The site on phosphocarrier protein HPr from Halanaerobiaceae poses a mixed chemical problem: exposed hydrophobic side chains lie among polar groups, positive charges and a stretch of loop backbone. A binder has to cover the greasy surface while finding partners for the polar atoms it takes out of water.

Target sequence: MKHLQQQVVEIRNKTGIHARSASTLVQKANSFYSEISLVYEGKEADAKSILAVMSLGIDYGREVVVKAEGEDEEFAIKTLTEFINDLEDGE

Starting minibinder, 88 residues: SSEEEDEKFKEKLIKELEELLRKAKKSGNEKLAEQVEILIKYLRKDPFNKPTKELIKEVLEVLAEMFPKFKDELEKIKQMVVEFIAKQ

Predicted complex (target, then binder):
């Protein structure tokens, strides 16, 4: 039986999720068996696609939902939300 | 720049990406092949306006870092986009 896990995360770093952080997020997402998506301002993107993630334009002061469904969904959610929470403010 | 120049360049860009896709599949690099397929589909559907050109450039730059074995080819394709943007 599959489950769905999701977590709302606030974007607290001033640069948001951009080229470098998007690349790292996508690489982390690709290390999981689960299907993983990001929901941002009504748009849903496959977290394993660099084009999809970058197209969201995830920005400071907004929220993103991380969704995962699969055998490692809980670890995927934890890892990705911790990554987003640990992003440093842009200088 | 004219819409005609954009469409002609987009067709050229898609052809280069289709060649990269063939090379990625031949080498067994399924991750890169998936990213390139998504990029080709995006280009065929969406207007090729200035925000899209900049997004494509950035995606190619990131892909070159993510897939070092294809860095030279990805940088070449990115440079095509850079030069096209600069001419407009």
């Amino acid at each position: 039986m599959k489950h769905l896990q999701q977590q709302v995360v606030e974007i607290r770093n001033k640069t948001g999720i951009h080229a470098r952080s998007a690349s790292t997020l996508v690489q982390k997402a690709n290390s999981f068996y689960s299907e993983i998506s990001l929901v941002y301002e009504g748009k849903e993107a496959d977290a394993k696609s660099i084009l999809a993630v970058m197209s969201l334009g995830i920005d400071y002061g907004r929220e993103v939902v991380v969704k995962a469904e699969g055998e490692d969904e809980e670890f995927a959610i934890k890892t990705l939300t911790e990554f987003i929470n640990d992003l440093e403010d842009g200088e | 720049s004219s819409e005609e120049e954009d469409e002609k360049f987009k067709e050229k860009l898609i052809k280069e990406l289709e060649e990269l896709l063939r090379k990625a599949k031949k080498s067994g690099n399924e991750k890169l092949a998936e990213q390139v397929e998504i990029l080709i589909k995006y280009l065929r559907k969406d207007p090729f306006n200035k925000p899209t050109k900049e997004l494509i450039k950035e995606v190619l730059e990131v892909l070159a870092e993510m897939f070092p074995k294809f860095k030279d080819e990805l940088e070449k394709i990115k440079q095509m986009v850079v030069e096209f943007i600069a001419k407009q």

The binder meets HPr through its second and third helices. Each round mutates the incumbent, the best design so far, and only improvements carry forward. Every structure and binding outcome here is a computational prediction, not a measurement.

## Round 1: E65F

In the E65F variant, predicted binding is about as strong as in the starting design. On binder helix 3, E65 forms a salt bridge with target R20, whereas phenylalanine lies against that arginine. The trade appears even, and E65 stays.

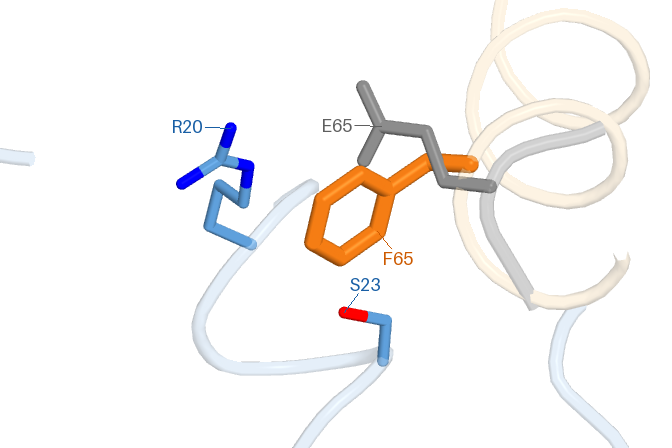
E65F near target R20 and S23, with the old side chain gray, the new one orange and target residues blue. The close-ups each come from a single predicted structure, whose polar contacts are dashed; the text follows the consensus of the predictions, so the two can differ.

## Round 2: V62A

Next comes V62A, whose predicted binding is stronger than the incumbent's. Valine on helix 3 touches target A19, S23 and I50. Alanine gives up S23, while binder M66 gains a backbone hydrogen bond to target Q27. The smaller side chain may let the helix settle closer. V62A carries forward.

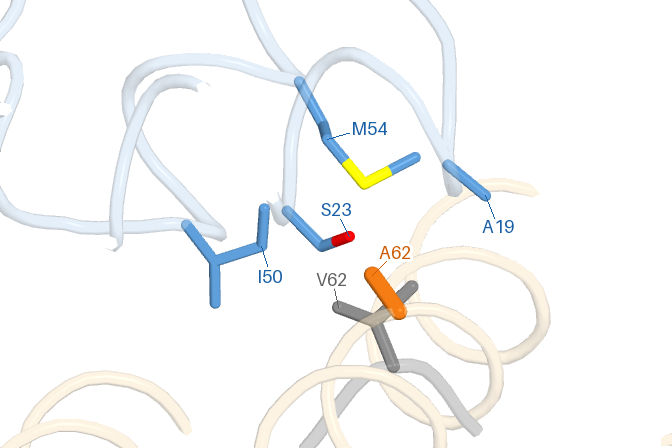
V62A with target A19, S23, I50 and M54.

## Round 3: E65F

With E65F, the binder now likely ranks above the incumbent. In the A62 background, E65 has no salt bridge and only grazes target S23, while phenylalanine covers target A19 and R20. A previously neutral mutation probably pays because the glutamate has less to lose. E65F is kept.

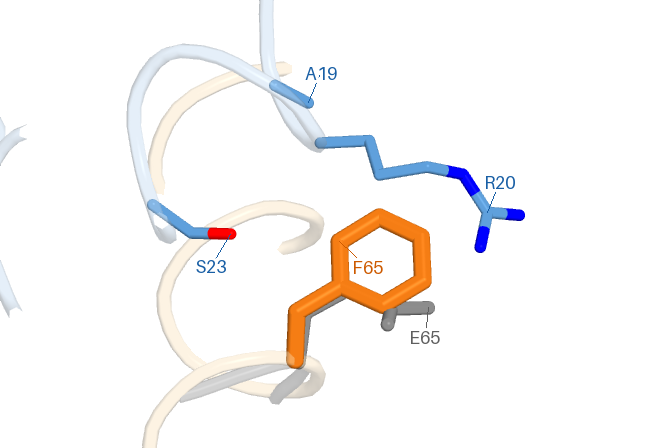
E65F with target A19, R20 and S23.

## Round 4: A62W and M66N

Predicted binding after A62W and M66N is far weaker. Binder A62 normally meets target A19 and I50, and M66 spans target S23, V26, Q27 and I50. The variant has no reliable modelled placement, so crowding by tryptophan and loss of methionine packing remain conjectures. Both mutations are dropped.

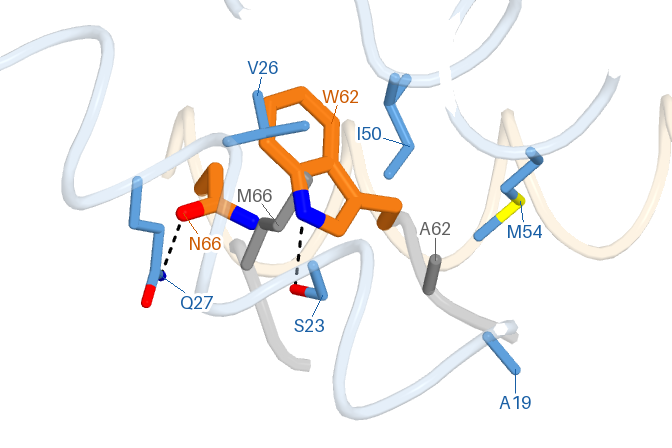
A62W and M66N with target A19, S23, V26, Q27, I50 and M54.

## Round 5: E58N

The E58N variant is predicted to hold HPr about as tightly as the incumbent. Glutamate on helix 3 rests against target M54, while asparagine only brushes M54 and A19. That packing seems to matter little, and E58 stays.

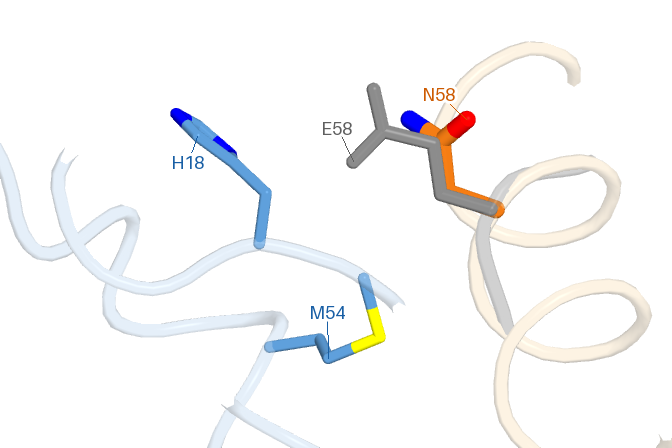
E58N with target H18 and M54.

## Round 6: Y42T

For Y42T, computed binding is weaker than the incumbent's. Both side chains reach target L51 from helix 2, so the contacts alone do not explain the loss. The broad ring may cover leucine better, and Y42 is retained.

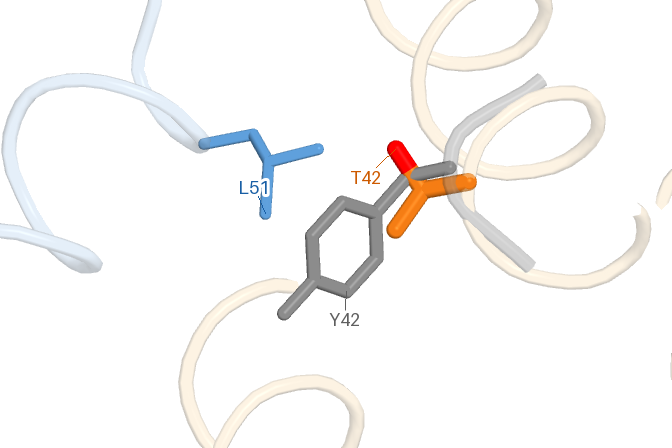
Y42T with target L51.

## Round 7: Q35M

With Q35M, the binder is expected to rank far below the incumbent. Glutamine on helix 2 hydrogen-bonds to the backbone of target K48 and I50 and leans on I50. Methionine merely skims these residues, V26 and N30, and binder I38 loses target L51. The missing amide probably removes an anchor, so Q35 stays.

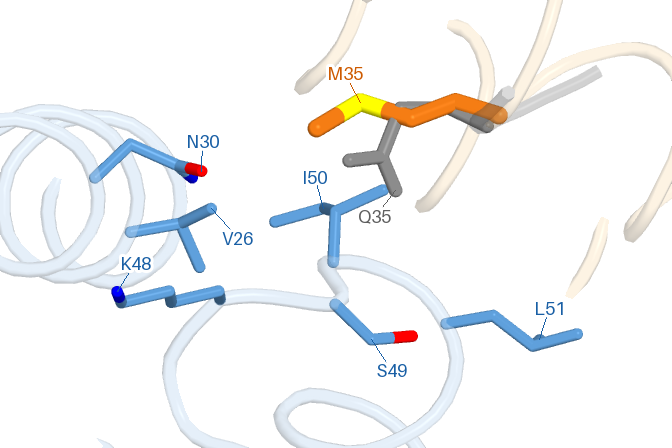
Q35M with target V26, N30, K48, S49, I50 and L51.

## Round 8: Y42L and F65I

Modelled binding after Y42L and F65I is much weaker. Leucine still meets target L51, but isoleucine contacts target R20 and S23 instead of A19 and R20. Binder Q35 loses its bond to target K48, and M66 loses target V26 and its bond to Q27. This suggests a wider shift, attributable to neither mutation alone. The incumbent stands.

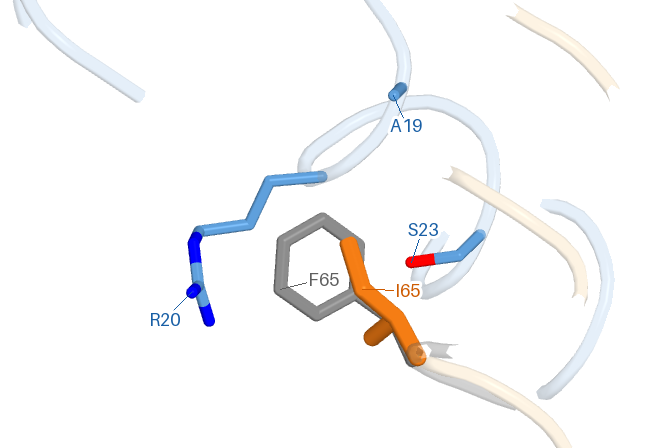
F65I with target A19, R20 and S23.

## Round 9: L55S

In the L55S variant, predicted binding is far weaker than in the incumbent. Leucine on helix 3 lies across target L51, M54 and S55, whereas the binder's new serine makes no lasting contact. It is probably too short and polar for this patch, and L55 stays.

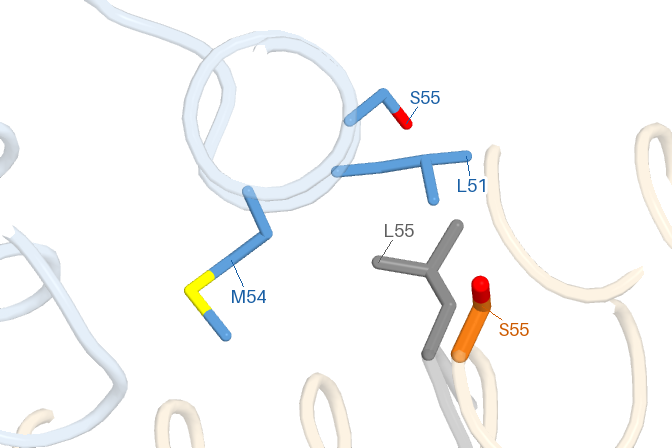
Binder L55S with target L51, M54 and S55.

## Round 10: K31L and L39I

This round pairs K31L with L39I, and predicted binding is stronger than the incumbent's. On helix 2, leucine settles against target N30, which lysine only grazed. Position 39 goes from packing against target L51 to brushing it, and binder E58 loses target M54. Better coverage of N30 may outweigh these losses, but neither mutation is tested alone. Both carry forward.

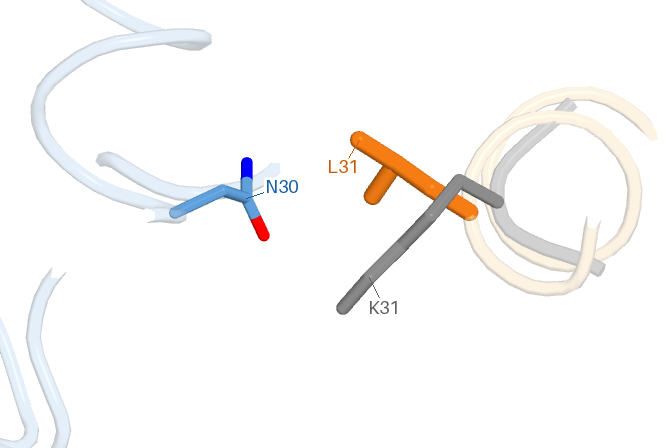
K31L with target N30.

## Round 11: L31H and M66H

With L31H and M66H, the binder likely ranks far below the incumbent. Position 31 still meets target N30, but H66 keeps only packing with target Q27, losing S23, V26, I50 and the backbone hydrogen bond. Binder E61 and F65 also leave target A19. The lost contacts point toward position 66, though the pair cannot prove it. Neither is kept.

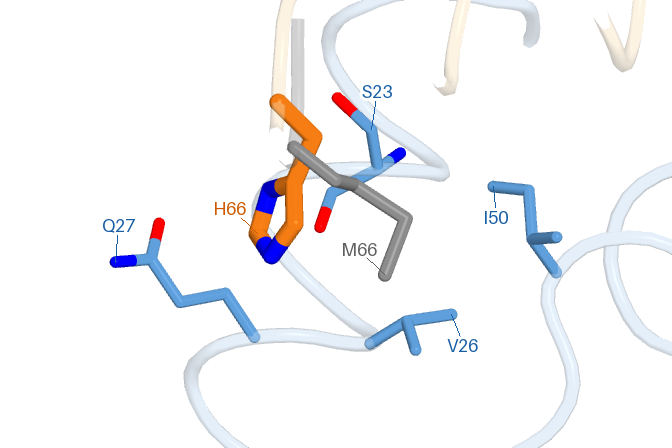
M66H with target S23, V26, Q27 and I50.

## Round 12: F65E

Binding after F65E is predicted to be weaker. The ring's packing against target A19 and R20 gives way to glancing contact with R20 and S23, and binder M66 loses its bond to target Q27. The original salt bridge does not return, consistent with round 3. F65 stays.

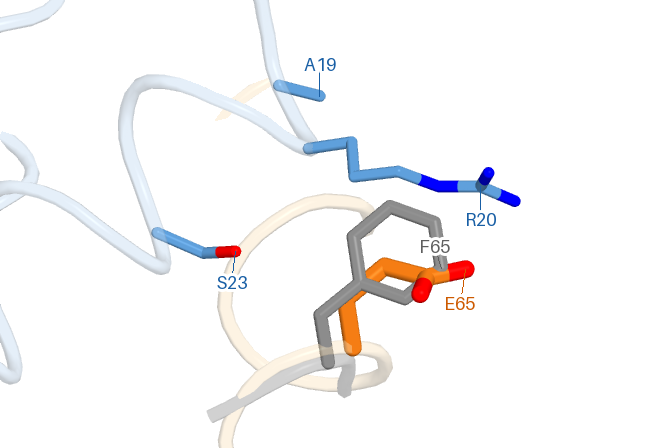
F65E with target A19, R20 and S23.

## Round 13: Y42R and M66R

In the variant with Y42R and M66R, computed binding is far weaker. R42 keeps target L51 and hydrogen-bonds to target S55, and binder E58 regains target M54. However, R66 retains only packing with target Q27 and I50, binder Q35 and A62 stop packing against I50, and L31 leaves target N30. Charge may be poorly tolerated beside this hydrophobic surface, though the two effects are not separated. Both are dropped.

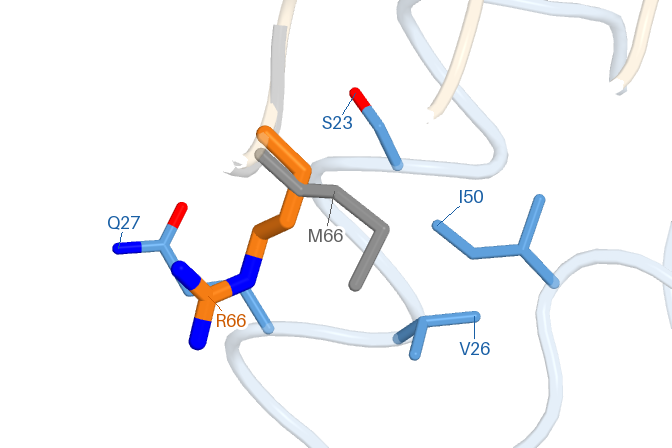
M66R with target S23, V26, Q27 and I50.

## Round 14: I38W and E61Q

Here I38W accompanies E61Q, and predicted binding is on par with the incumbent's. On helix 2, position 38 exchanges target L51 for S49, while on helix 3, glutamine meets target A19 as glutamate did. The pair appears tolerated but is not adopted.

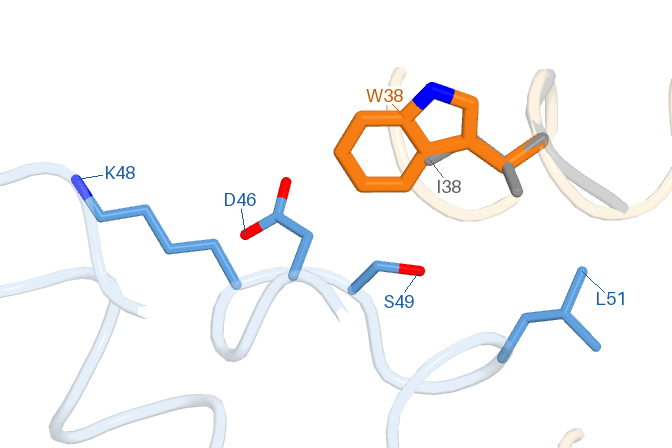
I38W with target D46, K48, S49 and L51.

## Round 15: M66H

With M66H alone, the binder is predicted to rank far below the incumbent. Histidine touches target S23 and Q27 but loses V26, I50 and the backbone hydrogen bond. Binder I38 gains target S49, yet A62 leaves target I50, and E61 and F65 leave A19. This mutation suffices for a loss like that of round 11, perhaps because a rigid polar ring cannot follow methionine's flexible reach. M66 stays.

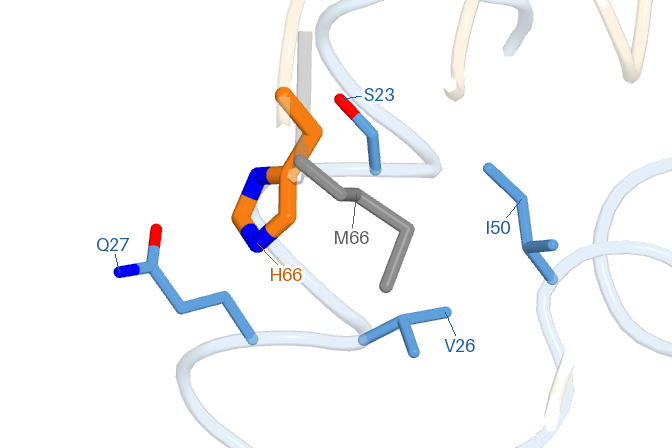
M66H with target S23, V26, Q27 and I50.

## Round 16: V59M

Expected binding after V59M is much weaker. Valine on helix 3 sits against target L51 and M54, whereas methionine meets I50 and L51. Both are hydrophobic, so shape is the likely issue: the longer chain may not fit. V59 is retained.

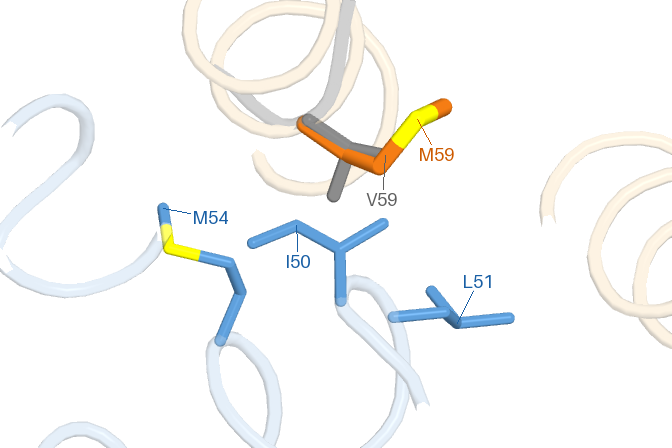
V59M with target I50, L51 and M54.

## Round 17: Q35R and L55M

In the variant with Q35R and L55M, predicted binding is far weaker. The pair replaces the glutamine bonded to the backbone of target K48 and I50 and the leucine covering target L51, M54 and S55. No dependable arrangement emerges, so the new contacts and each mutation's share are unknown. Neither is kept.

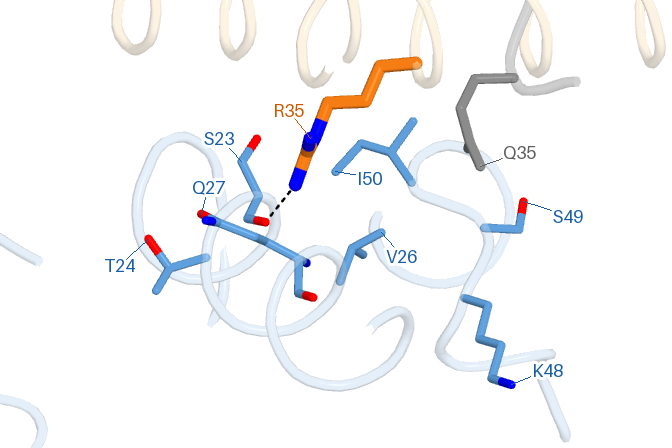
Q35R with target S23, T24, V26, Q27, K48, S49 and I50.

## The resulting design

The best design carries K31L, L39I, V62A and E65F. It is predicted to bind far better than the start, with a confidently modelled interface.

Final sequence: SSEEEDEKFKEKLIKELEELLRKAKKSGNELLAEQVEIIIKYLRKDPFNKPTKELIKEVLEALAFMFPKFKDELEKIKQMVVEFIAKQ

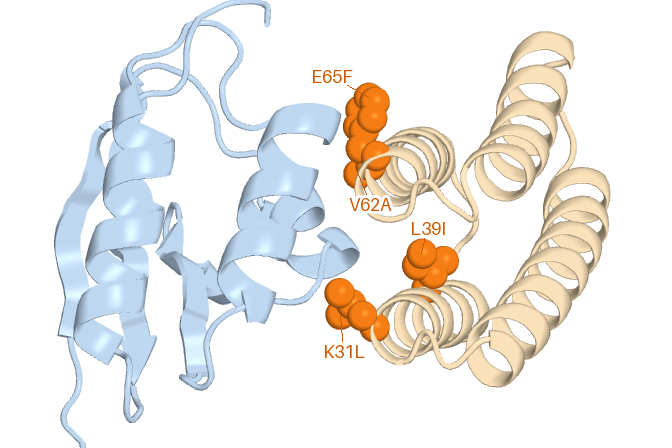
The final complex, with the target pale blue, the binder pale orange and side chains that differ from the start as orange spheres.

The predictions favor a closely fitted hydrophobic surface over target I50, L51 and M54, with leucine at binder position 55, compact valine at 59 and tyrosine at 42. They also favor glutamine at 35 to bond with the target backbone, and flexible methionine at 66 to span target S23, V26, Q27 and I50. Small alanine is preferred at 62 and, with it in place, phenylalanine at 65 over target A19 and R20. Binder L31 and I39 are supported only as a pair, while positions 38, 58 and 61 tolerate the changes tried.

The predictions argue against removing the amide at 35, shrinking 42 or 55 to a small polar residue, lengthening 59, restoring glutamate at 65, or placing a polar or charged side chain at 66.